Interviewer: What is the target?

Designer: It is 6-carboxy-5,6,7,8-tetrahydropterin synthase from Cellvibrionales, possibly just one domain of it. The binder is a nanobody.

Interviewer: The target sequence is: MHTVELYKEFRFDAAHFLPHAPDGHPNKRMHGHSFRVSVFMRGAPNAETGLLQDLQEVNEAIAKVHDLLDHNTLNEIAGLEVPTLENLSIFIFNALADALPTLYKVGVHRDSLHEGCEYVGRAA

The starting nanobody is: QVQLVESGGGLVRTGGSLRLSCAASGSLLRGAFVKWYRQAPGLQREWIATILTNNVKMYASSVEGRFTGSRENEETVYLYLNNLEPEDTAVYYCEVWTVPENRHYWGQGTQVTVSS

Predicted starting complex, target first:
Amino acid sequence: MHTVELYKEFRFDAAHFLPHAPDGHPNKRMHGHSFRVSVFMRGAPNAETGLLQDLQEVNEAIAKVHDLLDHNTLNEIAGLEVPTLENLSIFIFNALADALPTLYKVGVHRDSLHEGCEYVGRAA
Amino acid sequence: QVQLVESGGGLVRTGGSLRLSCAASGSLLRGAFVKWYRQAPGLQREWIATILTNNVKMYASSVEGRFTGSRENEETVYLYLNNLEPEDTAVYYCEVWTVPENRHYWGQGTQVTVSS
């Protein structure tokens, strides 16, 4: 029995601000980022099909999360009023978790700033 | 004290329809994911639908095209069950996950029985 890690990435562009930043801090002003999201599934492939998770199902779930986030102001999405990388990664994980039962980790990255957050939402 | 109550279950013939509701005290559903599950006798609980914030919806393949979730307001979410089949017979549960607080609330369930 082999354990594999399957992944898919998507990108979205969104505006946000951090409401708890000090007055005058750049993050308190509305600003935009391009985000790269990595979605990781883990487990043993099915012995008959050889698949851990159907990637078409992954793409369909991702598309709905993409449509929620892309070209929006994150602060206006209920549940993301404080849209840090940490909260965004947790939000995306939980948005996908039931549709993707093999999902174990979501990463959210701002590649232009060389930074990101990875949330492990299921035990290894 | 937070309460979460499912209702709207009942007995219906094959091909029939029902509307389930998930009602919460206060404004619990604001900023929450509302999830629907069902459990038939002798089987494990099965996820069937998630209604994200902003009313974006995901469905299990077993119910897609027949079931529709909808937020009514910050206190009530509906699940419309159409073209019901005997295999849909189960206790239906809603779960509310409050995103900022990371809290999970479950209802007691409502029975749906589909006769042939």
């Amino acid at each position: 029995m082999h354990t594999v890690e399957l992944y898919k990435e998507f990108r979205f562009d969104a505006a946000h601000f951090l409401p708890h930043a000090p007055d005058g801090h750049p993050n308190k002003r509305m600003h935009g980022h391009s985000f790269r999201v990595s979605v990781f599934m883990r487990g043993a492939p099915n012995a008959e099909t050889g698949l851990l998770q159907d990637l078409q199902e992954v793409n369909e779930a991702i598309a709905k999360v993409h449509d929620l986030l892309d070209h929006n102001t994150l602060n206006e999405i209920a549940g993301l009023e404080v849209p840090t990388l940490e909260n965004l990664s947790i939000f995306i994980f939980n948005a996908l978790a039931d549709a993707l039962p093999t999902l174990y980790k979501v990463g959210v990255h701002r590649d232009s700033l060389h930074e990101g957050c990875e949330y492990v939402g299921r035990a290894a | 004290q937070v309460q979460l109550v499912e209702s709207g279950g009942g007995l219906v013939r094959t091909g029939g329809s029902l509307r389930l509701s998930c009602a919460a005290s206060g404004s619990l559903l604001r900023g929450a994911f509302v999830k629907w599950y069902r459990q038939a006798p002798g089987l494990q609980r099965e996820w069937i639908a998630t209604i994200l914030t902003n009313n974006v919806k995901m469905y299990a393949s077993s119910v897609e095209g027949r079931f529709t979730g909808s937020r009514e307001n910050e206190e009530t979410v509906y699940l419309y069950l159409n073209n019901l089949e005997p295999e849909d017979t189960a206790v239906y549960y809603c779960e509310v996950w409050t995103v900022p607080e990371n809290r999970h609330y479950w209802g007691q369930g409502t029975q749906v029985t589909v006769s042939s």

Where do they meet?

Designer: Mainly on the target's helical stretches around K64 to L68 and N87 to A99, and the loop from I77 to E81. Numbering is sequential along each chain, without an antibody scheme. Every structure and outcome here is computed, not measured. Each mutant is compared with its parent, the best design so far.

Interviewer: What does G31K, in CDR1, do?

Designer: It ranks better and becomes the parent. Glycine only grazes target A78 and G79, whereas lysine packs against target E81, whose negative charge plausibly suits it. Binder N54 also gains a hydrogen bond to the target's A78 backbone.

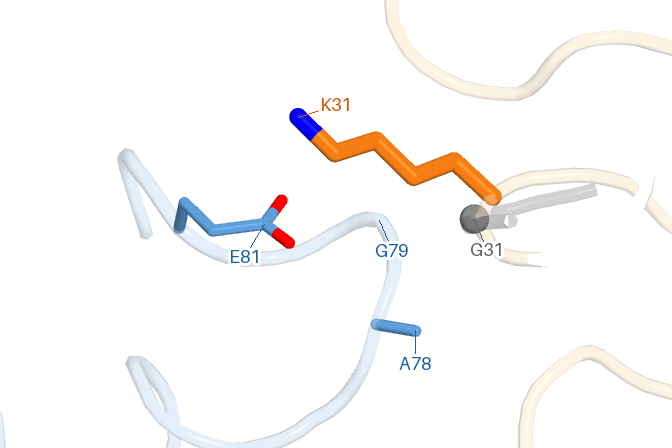
G31K near target A78, G79 and E81, with the old side chain gray, the new one orange and target residues blue. These views use one predicted model apiece and draw its polar contacts as dashes; some don't hold up in repeat predictions, and the text doesn't count them.

Interviewer: And T53P, in CDR2?

Designer: That ranks worse. Proline still touches target A78 but cannot donate threonine's hydrogen bond to its backbone, and binder V99 loses contact with target F91. In this parent, that bond may be worth keeping.

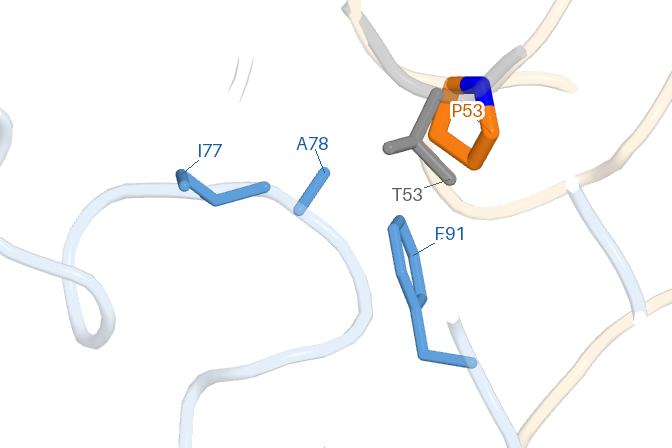
T53P with target I77, A78 and F91.

Interviewer: How about R30L in CDR1 with L52Y in CDR2?

Designer: The mutant ranks far worse, with no reliable pose. Leucine cannot replace the salt bridge from binder R30 to target E81, and tyrosine may be too bulky where L52 rests on target A95. Either could be responsible.

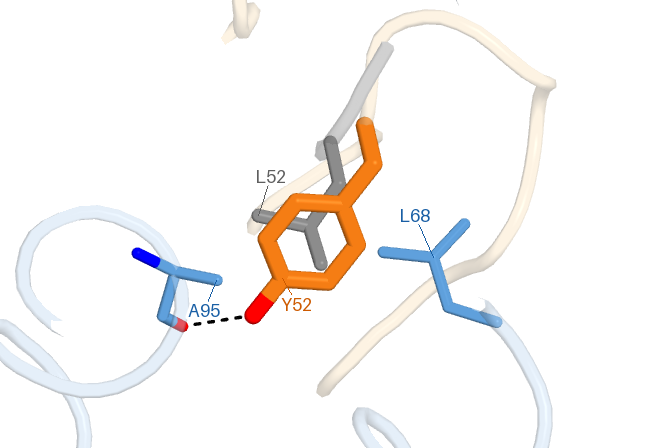
L52Y with target L68 and A95.

Interviewer: What about F33L, in CDR1?

Designer: It too ranks far worse. Phenylalanine lies across target F91, N94 and A95, while leucine reaches only A95. Binder K35 gains a hydrogen bond to the target's N94 backbone, but binder N54 loses its bond to A78. Leucine seems a poor substitute for the ring here.

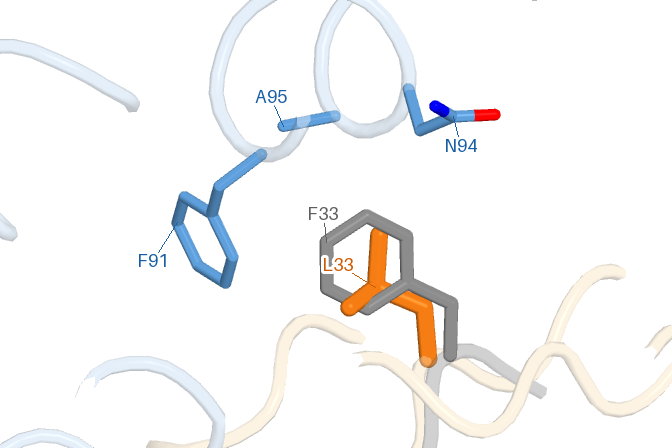
F33L with target F91, N94 and A95.

Interviewer: Suppose F33Y comes with R30G?

Designer: They rank about level with the parent, which stays. Tyrosine keeps the ring's packing and adds hydrogen bonds to target N94 and the A95 backbone. Glycine forfeits the salt bridge to target E81, and binder T53 lets go of target A78. Gains and losses may cancel.

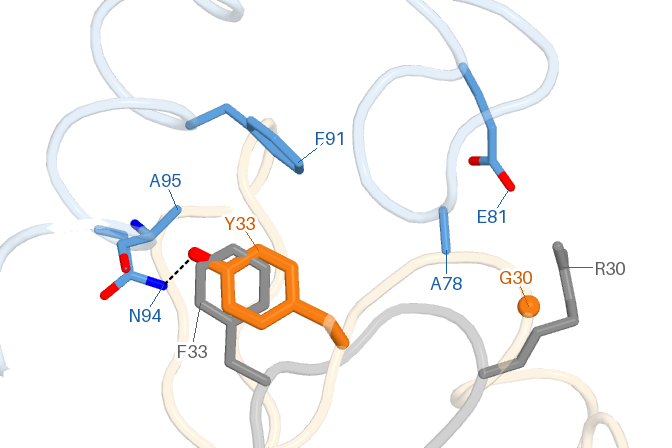
F33Y and R30G with target A78, E81, F91, N94 and A95.

Interviewer: What happens with V56L, in CDR2?

Designer: It ranks far worse. Valine packs against target K64 and L68; leucine keeps only K64, and binder N54 loses its bond to the target's A78 backbone. The longer side chain probably fits this helix less well.

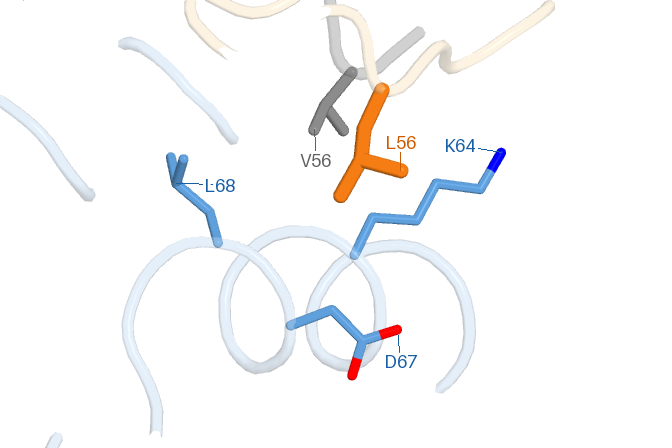
V56L with target K64, D67 and L68.

Interviewer: And K35H, in CDR1, with T53K?

Designer: The pair ranks far worse and has no dependable pose. Histidine, shorter and mostly neutral, is unlikely to preserve the salt bridge to target D98. Lysine at 53 brings bulk and charge where threonine bonds to the target's A78 backbone. Their effects can't be separated.

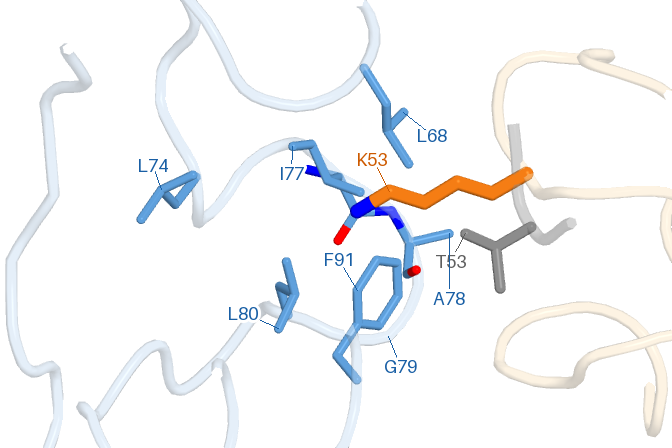
T53K laid onto the parent's pose, with target L68, I77, A78 and F91.

Interviewer: How does F33A fare with T50S, in CDR2?

Designer: It ranks far worse. Alanine makes no lasting contact where the ring covers target F91, N94 and A95, and serine merely brushes target D98, to which threonine hydrogen-bonds. Binder W97 gains contact with target F91, apparently without compensating.

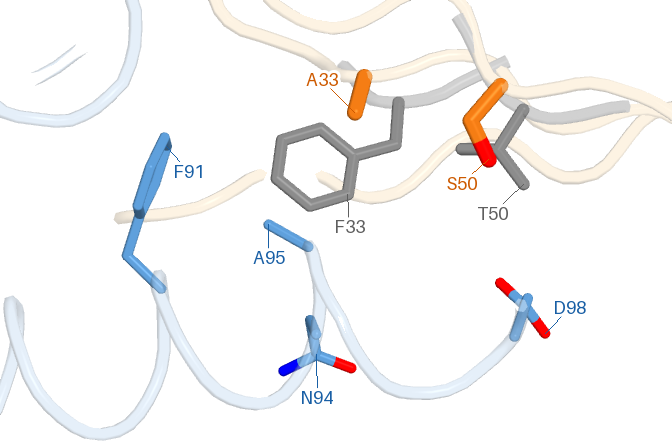
F33A and T50S with target F91, N94, A95 and D98.

Interviewer: What about K31L with F33G?

Designer: This ranks better and is the new parent. Leucine gives up target E81 and just skims A78, while glycine has no stable contact. Binder T53 and N54 also lose their bonds to the target's A78 backbone. However, binder A32 now packs on target F91, and binder R30 on A78 and E81. Glycine's flexibility may let CDR1 resettle, though neither mutation can take the credit alone. Evidently the ring is dispensable in this setting.

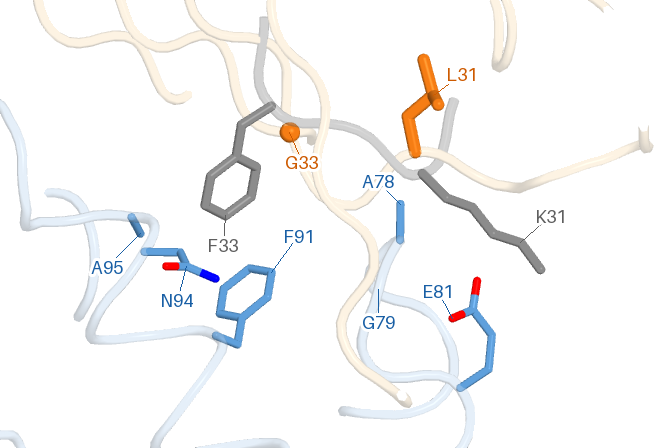
K31L and F33G with target A78, E81, F91, N94 and A95.

Interviewer: What does N102D do in CDR3?

Designer: The ranking is essentially unchanged, so the parent stays. Aspartate, like asparagine, packs on target I90 and hydrogen-bonds to N94 and Y119. Shape and hydrogen bonding seem to matter more than charge here.

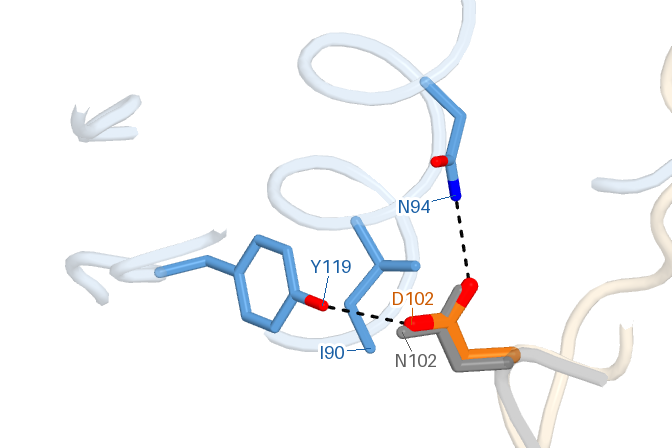
N102D with target I90, N94 and Y119.

Interviewer: And A32G with K35F, both in CDR1?

Designer: They rank far worse, without a trustworthy pose. Glycine removes the methyl group that touches target F91. Phenylalanine can make neither lysine's salt bridge to target D98 nor its bond to the N94 backbone. Either loss could matter.

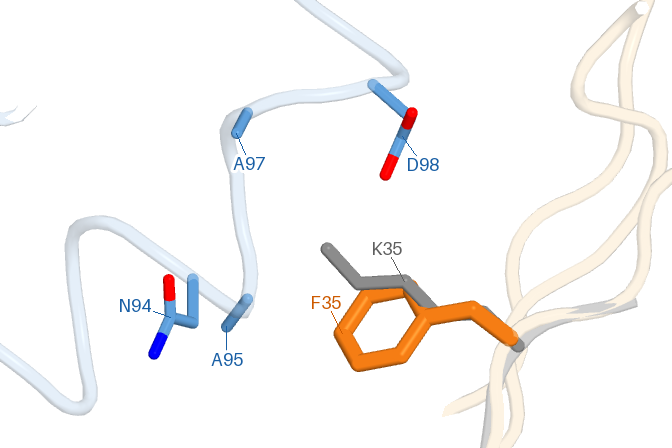
K35F laid onto the parent's pose, with target N94, A95 and D98.

Interviewer: How about A32V with V99P, in CDR3?

Designer: That ranks worse. Valine at 32 contacts target A78 and G79 instead of F91. Proline at 99 keeps target G79 and F91 but loses N87. Binder R30, L52 and W97 shed contacts too, suggesting a generally looser fit.

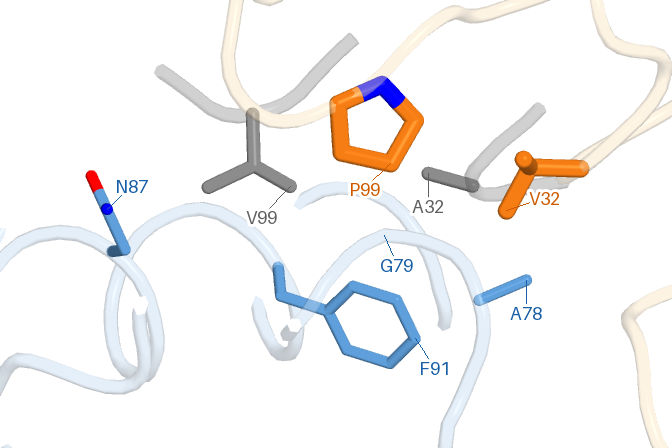
A32V and V99P with target A78, G79, N87 and F91.

Interviewer: What if A32R is paired with V56T?

Designer: The result ranks far worse. Arginine leaves target F91 and hardly reaches the A78 to E81 loop, where binder R30 loses its packing. Threonine, valine's polar lookalike, keeps target K64 but loses the hydrophobic L68. Both changes plausibly contribute.

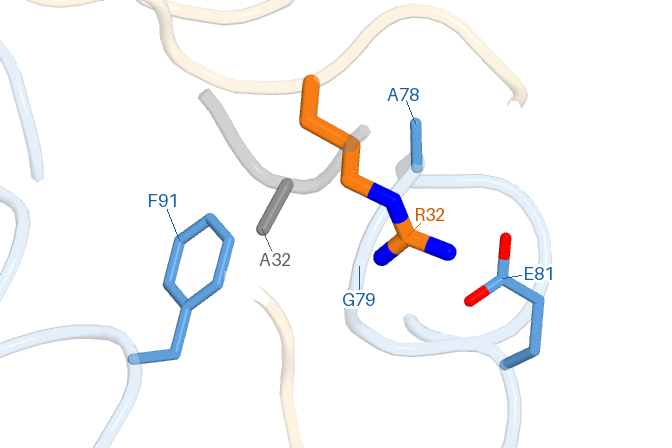
A32R with target A78, G79, E81 and F91.

Interviewer: And L52Y with P100V, in CDR3?

Designer: It ranks far worse, and the pose shifts. Leucine at 52 spans target L68 and A95, but tyrosine touches only L68. Valine at 100 loses proline's faint contact with target N87, and binder R30 comes off target A78 and E81. Tyrosine's bulk is again a suspect, though never tested alone.

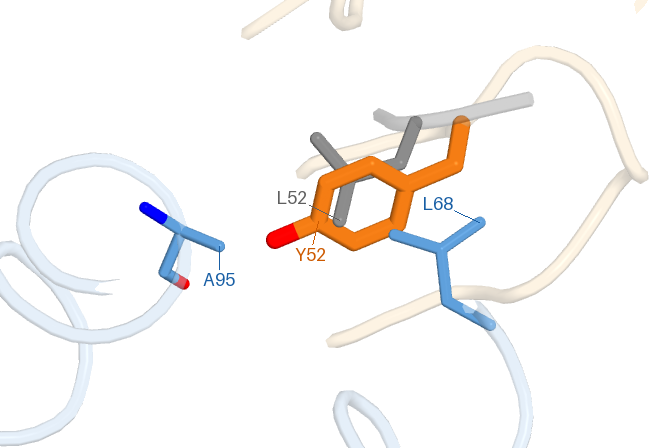
L52Y with target L68 and A95.

Interviewer: What about L52A with T50P?

Designer: This mutant ranks far worse, and no convincing pose emerges. Alanine is probably too short to span target L68 and A95. T50 scarcely touches target A95, but proline there could distort the nanobody's own strand.

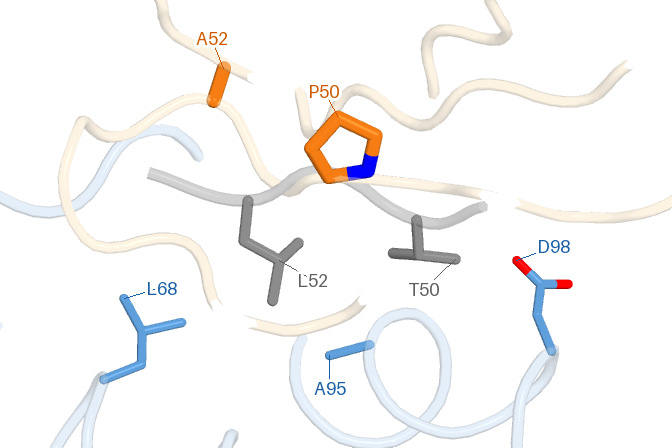
L52A and T50P with target L68, A95 and D98.

Interviewer: How does W97K, in CDR3, come out?

Designer: It ranks far worse, and the pose becomes uncertain. Tryptophan packs on target N94 and A95. A flexible, charged lysine presumably cannot replace that broad surface, which may also support the binder's own loop.

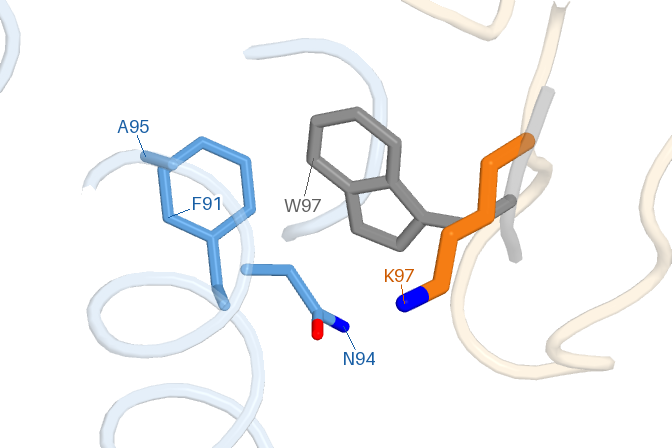
W97K with target F91, N94 and A95.

Interviewer: And M58H, in CDR2, with V99L?

Designer: Together they rank worse. Histidine keeps methionine's contact with target K64, adds A61 and A99, and hydrogen-bonds to the A61 backbone. Leucine trades target N87 for I90. Meanwhile binder R30 loses its packing on target A78 and its salt bridge to E81, which may outweigh the local gains.

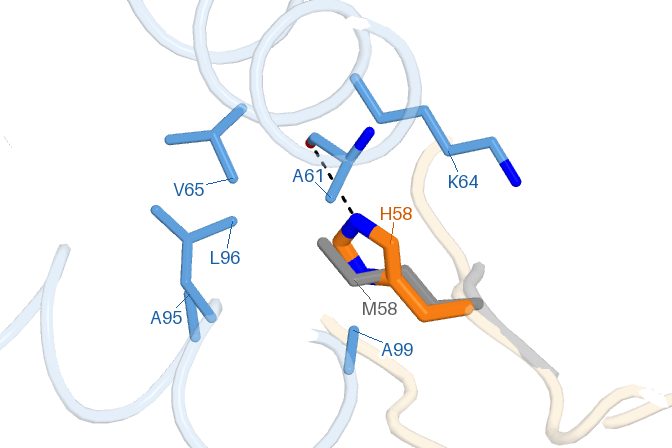
M58H with target A61, K64 and A99.

Interviewer: What about L52I with H104K, in CDR3?

Designer: That ranks worse. Isoleucine keeps target A95 but loses L68, as binder N54 also does. Lysine loses histidine's marginal contact with target N94. Since histidine contributes so little contact, isoleucine's different branching is the likelier cause.

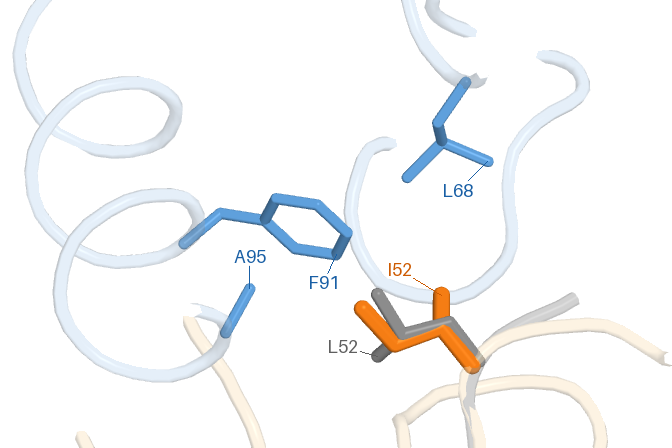
L52I with target L68, F91 and A95.

Interviewer: And T53P together with V99L?

Designer: The combination ranks better and becomes the parent. Threonine only packs on target A78, while proline reaches L68 and I77 as well. Leucine keeps target G79 and F91 and swaps polar N87 for hydrophobic I90. Binder R30 gains a hydrogen bond to the target's E76 backbone.

Each mutation appeared earlier in a mutant that ranked worse. But this parent has already lost threonine's hydrogen bond, so proline may cost less, and leucine now comes without M58H. The credit remains shared.

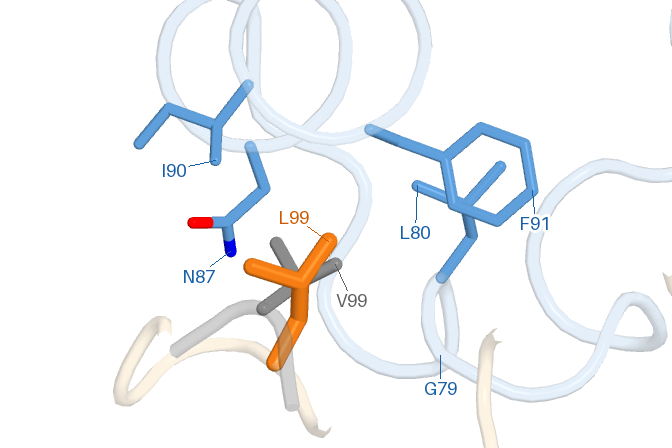
V99L with target G79, N87, I90 and F91.

Interviewer: Which design is best overall?

Designer: That one, carrying G31L, F33G, T53P and V99L relative to the start. It ranks far better than the starting nanobody, and its predicted interface is confident.

Its sequence is: QVQLVESGGGLVRTGGSLRLSCAASGSLLRLAGVKWYRQAPGLQREWIATILPNNVKMYASSVEGRFTGSRENEETVYLYLNNLEPEDTAVYYCEVWTLPENRHYWGQGTQVTVSS

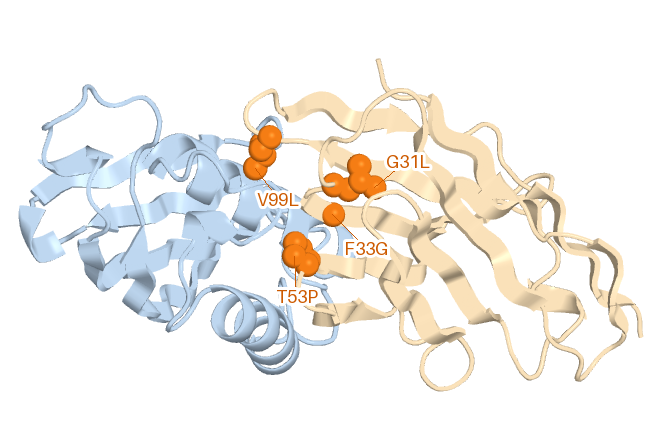
The final complex, with the target pale blue, the binder pale orange and side chains that differ from the start as orange spheres.

Interviewer: So what does this target want from a binder?

Designer: The predictions favor closely fitted hydrophobic side chains with polar anchors beside them. Binder L52 spans target L68 and A95, V56 meets K64 and L68, and P53 covers L68, I77 and A78. Target F91 takes a small alanine at binder position 32 and leucine at 99, while target N94 takes the tryptophan at 97.

For polar contacts, they favor binder K35 and framework Y37 against target D98, R30 by the target's E76 to E81 loop, and asparagine or aspartate at 102 facing target N94 and Y119.

They argue against lysine at 97 and leucine at 56. Replacing A32, K35 or L52 also looks unfavorable, though those changes always came with another mutation. Positions 33 and 53 appear to depend on context: glycine and proline there are favored alongside L31 and L99, so each is best judged with the rest of the design.